# Side-Chain Requirements of a Nanobody Interface on Bacterial Glutamine Cyclotransferase

Glutamine cyclotransferase converts N-terminal glutamine into pyroglutamate. The site considered here on the bacterial enzyme posed a mixed chemical problem: acidic side chains lay beside exposed tryptophans and phenylalanines, and a neighbouring stretch offered glutamine, histidine and proline. A binder therefore had to supply positive charge, greasy surface and hydrogen bonds, each in its proper place. The binder was a nanobody, altered by substitutions that were each tested on the best design so far. Structures and binding effects alike were estimates from a structure prediction model, plausible perhaps, but never measured.

Target sequence: MLMPSVASTQARPATAASTAARAPMAGVTVVARYPHDATAFTEGLIWHDGALYESVGREGQSDVRRVRLADGKVERRGTIPPAQFGEGLAAWRNELISLTWHDGIAHRWNAKTLKRHGQSRFVSEGWGLTSDGHALIQSDGTATLRFLDPMTLKVRRQVSVTLNGRPLDQINELEWVDGAILANVWHQPFLVRIDPASGRVTRIIDLRPLVAEIGARDPEAVANGIAYDAAKKRLFVTGKLWPTVFEIRLNDR

Starting nanobody sequence: EVQLVESGGGLVQTGGSLRLSCTASGSISKLRMMGWYRQVPGTQYELVAGIFSSGRLYYEDSVKGRFTISRDNAKNTLYLQMNSLKPEDTGMYYCAGFRSRHRPSSWGQGTQVTVSS

Structure prediction before any mutation:
Amino acid sequence: MLMPSVASTQARPATAASTAARAPMAGVTVVARYPHDATAFTEGLIWHDGALYESVGREGQSDVRRVRLADGKVERRGTIPPAQFGEGLAAWRNELISLTWHDGIAHRWNAKTLKRHGQSRFVSEGWGLTSDGHALIQSDGTATLRFLDPMTLKVRRQVSVTLNGRPLDQINELEWVDGAILANVWHQPFLVRIDPASGRVTRIIDLRPLVAEIGARDPEAVANGIAYDAAKKRLFVTGKLWPTVFEIRLNDR
Amino acid sequence: EVQLVESGGGLVQTGGSLRLSCTASGSISKLRMMGWYRQVPGTQYELVAGIFSSGRLYYEDSVKGRFTISRDNAKNTLYLQMNSLKPEDTGMYYCAGFRSRHRPSSWGQGTQVTVSS
Repeated sequence: MLMPSVASTQARPATAASTAARAPMAGVTVVARYPHDATAFTEGLIWHDGALYESVGREGQSDVRRVRLADGKVERRGTIPPAQFGEGLAAWRNELISLTWHDGIAHRWNAKTLKRHGQSRFVSEGWGLTSDGHALIQSDGTATLRFLDPMTLKVRRQVSVTLNGRPLDQINELEWVDGAILANVWHQPFLVRIDPASGRVTRIIDLRPLVAEIGARDPEAVANGIAYDAAKKRLFVTGKLWPTVFEIRLNDR
Repeated sequence: EVQLVESGGGLVQTGGSLRLSCTASGSISKLRMMGWYRQVPGTQYELVAGIFSSGRLYYEDSVKGRFTISRDNAKNTLYLQMNSLKPEDTGMYYCAGFRSRHRPSSWGQGTQVTVSS
């Protein structure tokens, strides 16, 4: 892959940047803090059927786990082949589906037992995964989000994520929240809210106070992981190697 | 594995400028991200400025408008132009390069920036 050449000073495209609508920023209010396994390299987080589930990465350490919210206890876990790196996680009916980083394999799990019972192939890298109830939605670290057939993982459509008129890459963990996509951006302390039809970022959500509270010494301990309990309207966020899952409320009035 | 060496730190008065350089032992054009991190005594590392392979830039709010990150692929060098320096900018500055999402990052040894009142 060819990297774009960057001049010694970044010249801003005057017409595109200056005329695009600016996505507003919102803060968050911490509603509660819950313990999190500080050794978990969080790559996916979902609330499904009354419980928190997490996909944990790193070769030899990857698993999908059911986590008790109150104390962070791992109640059940299932592993993947040790050479693979676990990534995004979504629920589809009675299954969980988890991606792998660069093997092109998604694992299919019985959600109740966490037993793997199949696999599917998908295109590109596996970063984040979520579901809008009709398709699975995949990120791969570029600006592209792919809407996948939940059974075959074939691409039905895709959108390019844009922020203020420019492509926004490094789209990481994903979560479907009330008709929109919330996403982590790799190595940035923000979430973005994305319109699923257009790919336009409609809101930036400021996680800097949470990142500062965590105070991670490991630069790999980035914010990553979003779960939404739609029944109770509870939004949870965490990060790789973070000792805390935060329940938050978005301050977007 | 790319080796990174920082230079350009030093002592400067409030309002002054410094230009940090980070020279790589190999090609930086294949790095997914490069950035400047700082550690202020008694605090954690923070990403001050970053360049992604797409050409997209990131700046921490406290330095936006004062610092400019750039790279020269022909010289395998990353730069940080630091203007209007404040005592709060004092710290050890590290250059880091990330080849891929989950492979080990490359880090320099650091260069000290001290801003006096």

Numbering is sequential along each chain, not an antibody scheme. In the starting model, binder Arg101 (CDR3) reached target Glu43 and Glu87 among the aromatics, binder Arg56 (CDR2) paired with target Asp169, and binder Phe52, Met33 and Phe98 covered target Gln170 and His187. This design was the first running best.

## 1. Tyr58→Arg

Tyr58, in CDR2, lay against target Gln188. The substitution exchanged its aromatic ring for a long, charged chain.

Predicted affinity for the target after Tyr58→Arg was reduced, and the running best was retained. The model did not place Arg58 reliably, so no new contact could be read. A likely reason is that a positive charge gained little beside an uncharged glutamine.

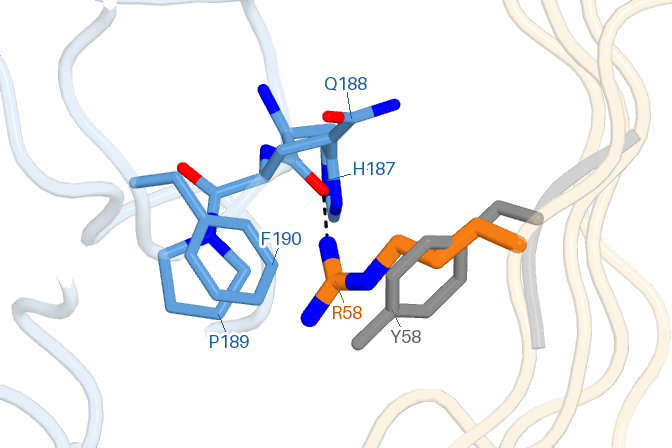
Close-up of Tyr58→Arg on the binder (old side chain gray, new one orange) with target His187, Gln188, Pro189 and Phe190 in blue. Each close-up shows one of several predicted models, with close polar atoms joined by dashes; the text goes by what most predictions agree on, which may be fewer bonds.

## 2. Arg101→Ser

Arg101, in CDR3, formed salt bridges with target Glu43 and Glu87, hydrogen-bonded to Asn172 and lay against Trp101, Trp127 and Trp186. Target Lys240, of like charge, was close by. Serine is small and neutral.

It was Arg101→Ser that was being evaluated, and the resulting binder was predicted to be about as tight as the running best, which was kept. Ser101 still touched target Trp127 and Trp186, and its backbone hydrogen-bonded to Lys240. The pose shifted, and binder Met33, Tyr37 and Tyr45 gained contacts with Trp186, His187 and Arg217 respectively. These gains may have offset the lost salt bridges.

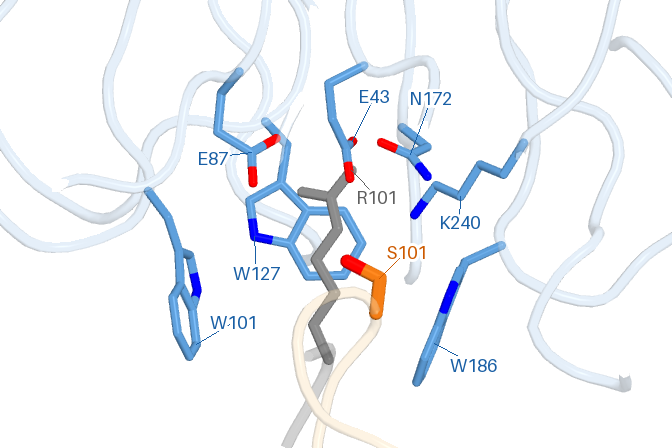
Close-up of Arg101→Ser on the binder with target Glu43, Glu87, Trp101, Trp127, Asn172, Trp186 and Lys240.

## 3. Ile28→Phe and His102→Phe

Two substitutions were made together. Ile28, in CDR1, had no steady contact with the target. His102, in CDR3, packed against target Phe85 and Trp101 and hydrogen-bonded to Glu87.

It was through Ile28→Phe and His102→Phe that the binder was modified, and its predicted affinity for the target fell; the running best stood. Neither phenylalanine was positioned with confidence. Phenylalanine cannot replace histidine's hydrogen bond, which may have contributed, but the two effects could not be separated.

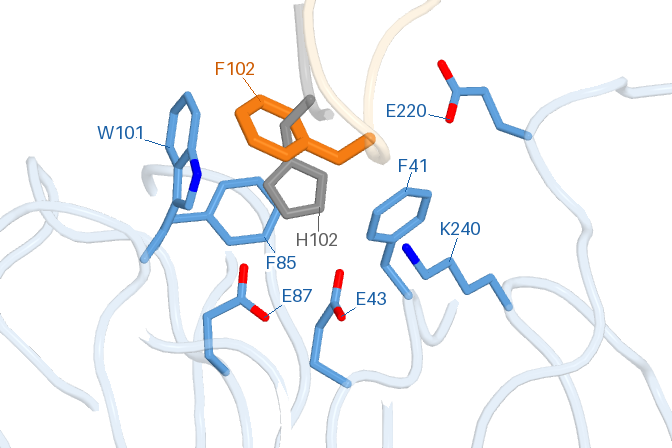
Close-up of His102→Phe on the binder with target Phe41, Glu43, Phe85, Glu87, Trp101, Glu220 and Lys240.

## 4. Met33→Gln

Met33, in CDR1, packed against target His187. Glutamine is similar in length but polar.

With the variant Met33→Gln on the binder, predicted affinity decreased relative to the running best, which was not replaced. Gln33 had no dependable modelled position. The probable cause was the loss of a greasy surface against the histidine ring.

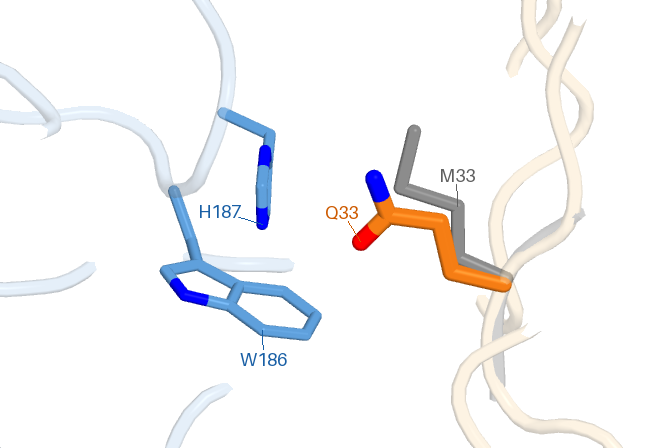
Close-up of Met33→Gln on the binder, laid onto the earlier design's pose, with target Trp186 and His187.

## 5. Arg56→Met

Arg56, in CDR2, made a salt bridge with target Asp169, hydrogen bonds to that residue's backbone and to Gln188, and a packing contact with Leu168. Methionine kept length but gave up charge.

The Arg56→Met variant was predicted to be about the same as the running best in binding, and was not carried forward. Met56 kept only the contact with Leu168. The pose shifted: binder Phe98 gained target Trp186, while binder Arg101 lost its hydrogen bond to Asn172. Retained greasy contact may have compensated for the missing charge.

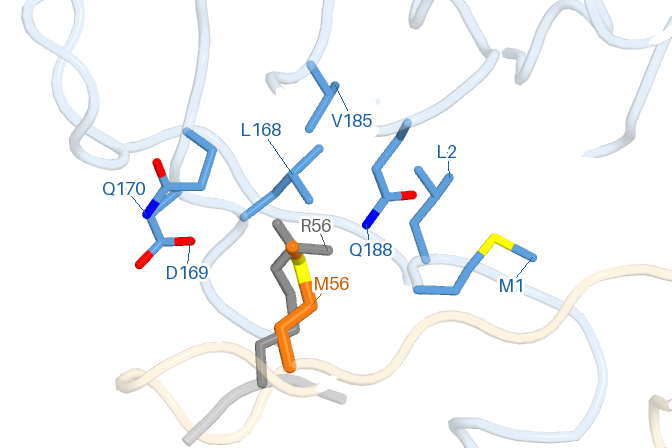
Close-up of Arg56→Met on the binder with target Met1, Leu2, Leu168, Asp169, Gln170, Val185 and Gln188.

## 6. Arg56→Ala

The same arginine, with the same contacts to target Leu168, Asp169 and Gln188, was now cut back to a single methyl group.

Predicted affinity for the target after Arg56→Ala was reduced, leaving the running best in place. The model gave Ala56 no trustworthy placement. Alanine is probably too short to replace either the polar contacts or the packing that methionine had preserved.

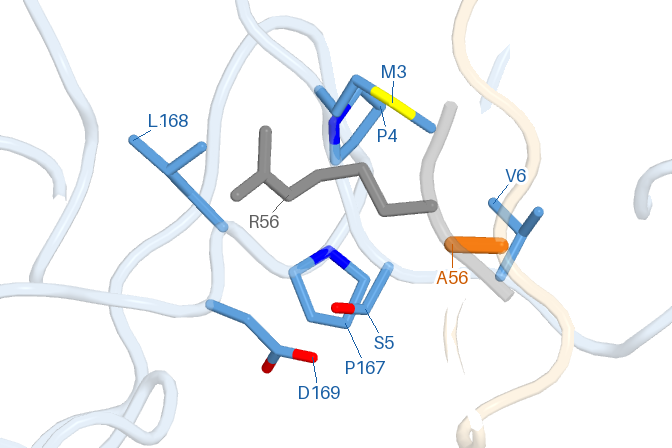
Close-up of Arg56→Ala on the binder with target Met3, Pro4, Ser5, Val6, Pro167, Leu168 and Asp169.

## 7. Pro104→Leu

Pro104, in CDR3, had no steady contact with the target. Leucine is larger and more flexible.

It was Pro104→Leu that was being evaluated, and the resulting binder was predicted to be tighter than the running best, whose place it took. Leu104 packed against target Pro219 and Glu220. The pose shifted, and binder Tyr37, Gln44 and Tyr45 gained contacts with His187, Ala212 and Arg217. The added greasy surface beside a proline plausibly helped.

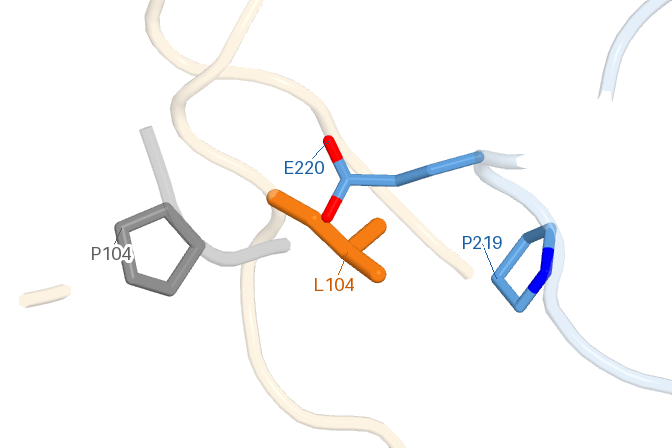
Close-up of Pro104→Leu on the binder with target Pro219 and Glu220.

## 8. Phe98→Ile and Ser100→Pro

Both substitutions fell in CDR3. In the running best, Phe98 lay against target Trp186, His187 and Glu220, and Ser100 against target Trp101.

It was through Phe98→Ile and Ser100→Pro that the binder was modified, and its predicted affinity fell by a large margin; the running best was unchanged. Neither new residue was placed convincingly. Isoleucine lacks the flat ring that suited the tryptophan and histidine, a possible reason, though the share due to proline remained unknown.

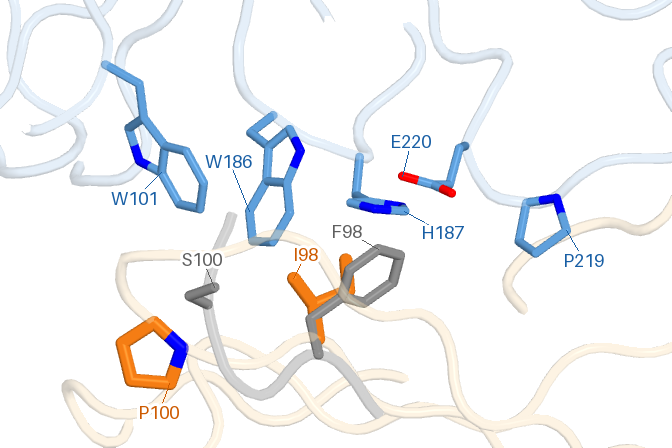
Close-up of Phe98→Ile and Ser100→Pro on the binder, laid onto the earlier design's pose, with target Trp101, Trp186, His187, Pro219 and Glu220.

## 9. Tyr59→Phe

Tyr59, in CDR2, had no steady contact with the target. The substitution removed only its hydroxyl group.

With the variant Tyr59→Phe on the binder, predicted affinity increased greatly relative to the running best, and the variant became the new one. Phe59 still made no steady contact. Elsewhere, binder Tyr37, Phe52 and Tyr58 gained packing on target Pro219, His187 and Pro189, while contacts from binder Tyr37, Gln44 and Glu60 to His187, Ala212 and Arg208 were lost. This mixed exchange did not explain so large a gain.

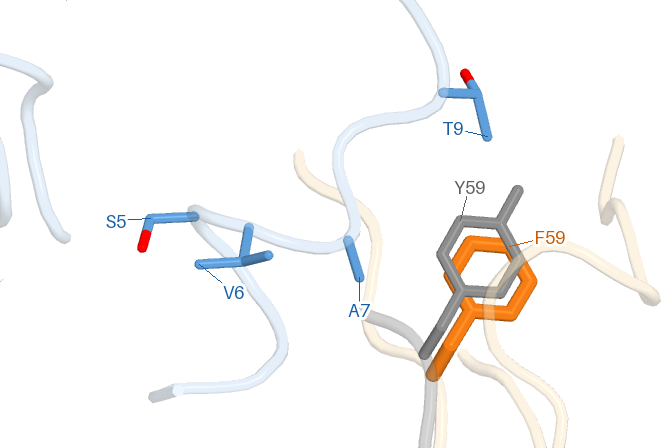
Close-up of Tyr59→Phe on the binder with target Ser5, Val6, Ala7 and Thr9.

## 10. Tyr58→Gly and Arg101→Pro

Tyr58 now packed on target Gln188 and Pro189. Arg101 held its salt bridges with Glu43 and Glu87, its hydrogen bond to Asn172 and its packing on Trp101 and Trp127. Glycine and proline replaced them together.

The Tyr58→Gly, Arg101→Pro variant was predicted to be a far weaker binder than the running best, which was kept. Gly58 made only a marginal contact with target Leu2. Pro101 touched Trp127 and Trp186, with a backbone hydrogen bond to Lys240. Losing a side chain at one position and a charge at the other may both have mattered; their shares could not be assigned.

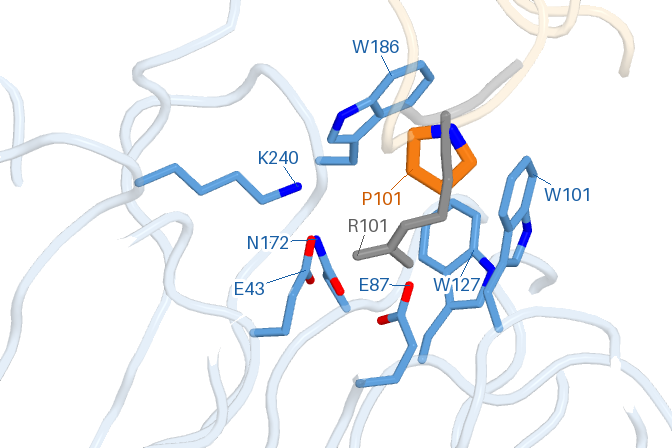
Close-up of Arg101→Pro on the binder with target Glu43, Glu87, Trp101, Trp127, Asn172, Trp186 and Lys240.

## 11. Leu57→Val and Tyr58→Ile

These neighbours lie in CDR2. Leu57 had no steady contact with the target; Tyr58 packed on target Gln188 and Pro189.

Predicted affinity for the target after Leu57→Val and Tyr58→Ile was improved, and the pair was carried forward as the new running best. Val57 still made no steady contact, and Ile58 kept Gln188 but not Pro189. The contacts did not account for the gain, nor show which substitution produced it.

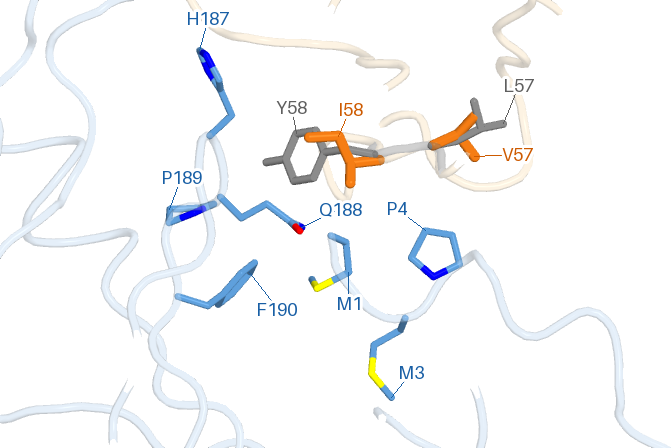
Close-up of Leu57→Val and Tyr58→Ile on the binder with target Met1, Met3, Pro4, His187, Gln188, Pro189 and Phe190.

## 12. Arg56→Met and His102→Arg

Arg56 held target Asp169 by salt bridge and backbone hydrogen bond, and also hydrogen-bonded to Gln188. His102 packed on Phe41, Phe85 and Trp101 and hydrogen-bonded to Glu43 and Glu87.

It was Arg56→Met with His102→Arg that was being evaluated, and the resulting binder was predicted to be looser than the running best, which remained. Met56 packed on target Pro4 and Asp169, while Arg102 formed a salt bridge with Glu59 in place of all the histidine's contacts. One new charge pair probably did not repay those losses, though the two substitutions were not separated.

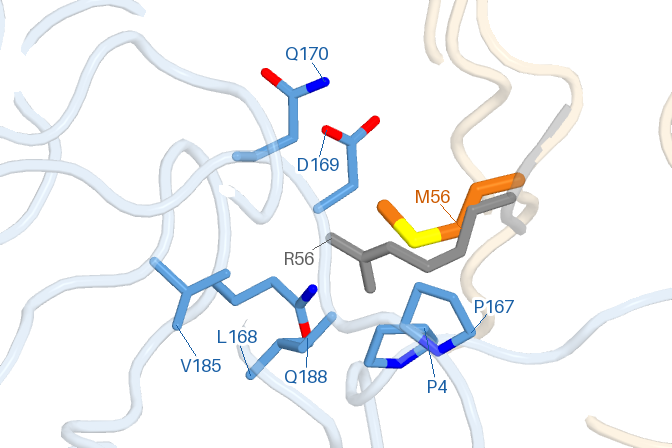
Close-up of Arg56→Met on the binder with target Pro4, Pro167, Leu168, Asp169, Gln170, Val185 and Gln188.

## 13. Phe52→Gln

Phe52, in CDR2, packed on target Gln170, Trp186 and His187. Glutamine offered a polar chain instead of a ring.

It was through Phe52→Gln that the binder was modified, and its predicted affinity for the target fell steeply; the running best was untouched. Gln52 could not be located with any certainty. The likely reason is the loss of a large aromatic surface against the tryptophan and histidine.

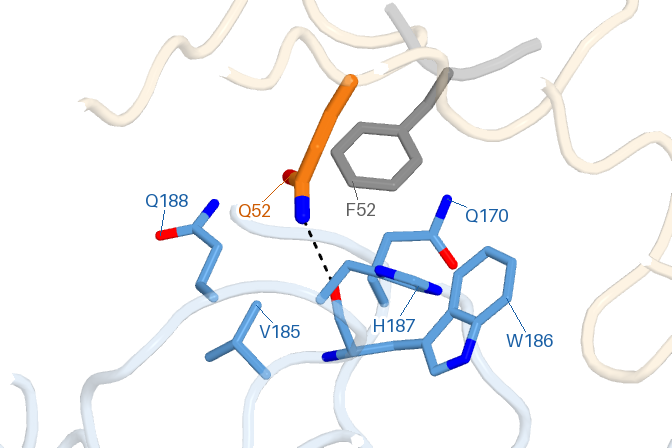
Close-up of Phe52→Gln on the binder with target Gln170, Val185, Trp186, His187 and Gln188.

## 14. Val57→Tyr and His102→Lys

Val57 had no steady contact with the target. His102 packed on target Phe41, Phe85 and Trp101 and hydrogen-bonded to Glu43 and Glu87.

With the variant Val57→Tyr and His102→Lys on the binder, predicted affinity decreased relative to the running best, which stayed in force. Tyr57 only grazed target Val6. Lys102 gained a salt bridge with Glu59 and kept Phe85 and Trp101, but lost Phe41 and both hydrogen bonds. Those losses may have outweighed the added charge, but the tyrosine could also have been at fault.

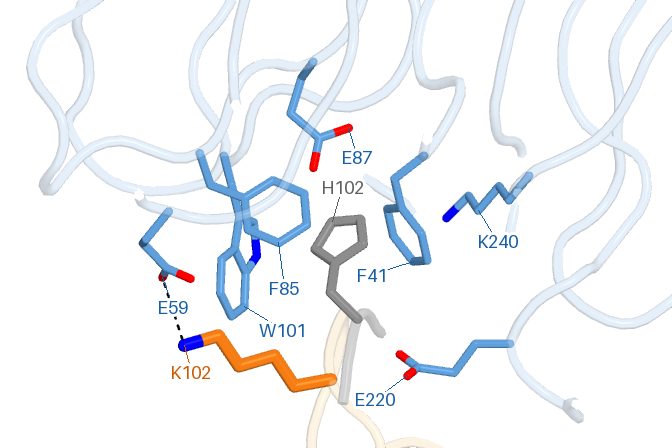
Close-up of His102→Lys on the binder with target Phe41, Glu59, Phe85, Glu87, Trp101, Glu220 and Lys240.

## 15. Ile58→Asn

Ile58 packed on target Gln188. Asparagine is of comparable size but polar.

The Ile58→Asn variant was predicted to be a far weaker binder than the running best, which was retained. Asn58 still packed on Gln188, but binder Arg56 lost its hydrogen bond to that same residue. The swap of a greasy side chain for a polar one was probably unfavorable here.

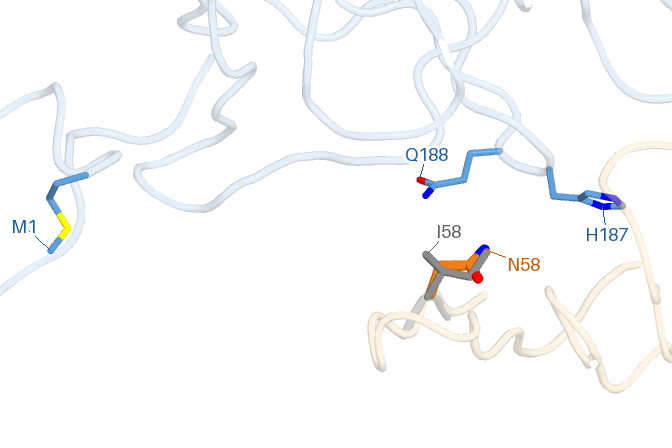
Close-up of Ile58→Asn on the binder with target Met1, His187 and Gln188.

## The final design

The overall best was the design carrying Pro104→Leu, Tyr59→Phe, Leu57→Val and Tyr58→Ile, predicted to bind far more tightly than the starting nanobody.

Final nanobody sequence: EVQLVESGGGLVQTGGSLRLSCTASGSISKLRMMGWYRQVPGTQYELVAGIFSSGRVIFEDSVKGRFTISRDNAKNTLYLQMNSLKPEDTGMYYCAGFRSRHRLSSWGQGTQVTVSS

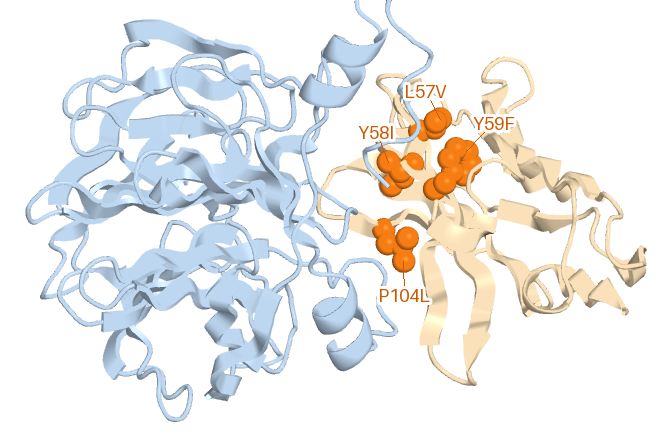
The whole final complex, with the target in pale blue, the binder in pale orange and the side chains that differ from the start as orange spheres.

## What this target wants from a binder

The predictions favored greasy or aromatic side chains around target Trp186 and His187. Phenylalanine at binder position 52 and methionine at 33 each lost predicted affinity when replaced by glutamine. Phenylalanine at 98 probably belongs with them, although it was tested only alongside a change at 100. Leucine at 104 was favored beside target Pro219.

At position 58, facing target Gln188, tyrosine and isoleucine were both serviceable, while arginine and asparagine were disfavored; glycine also appeared in a much weaker design, but together with another change. Phenylalanine was strongly favored over tyrosine at 59, for reasons the contacts did not reveal.

Charge needed more careful reading. Arginine at 56 matched target Asp169, yet methionine alone did about as well and alanine did worse, so a long side chain seemed to matter more than the charge itself. Arginine at 101 faced target Glu43 and Glu87, but serine was predicted to be its near equal; proline there was seen only in a poor double substitution. Histidine at 102 combined packing with hydrogen bonds, and phenylalanine, arginine and lysine all appeared in weaker designs, though never alone.

The predictions therefore advised against polar side chains in the greasy patch, against cutting position 56 back to alanine, and against assuming that an added salt bridge will repay lost packing and hydrogen bonds.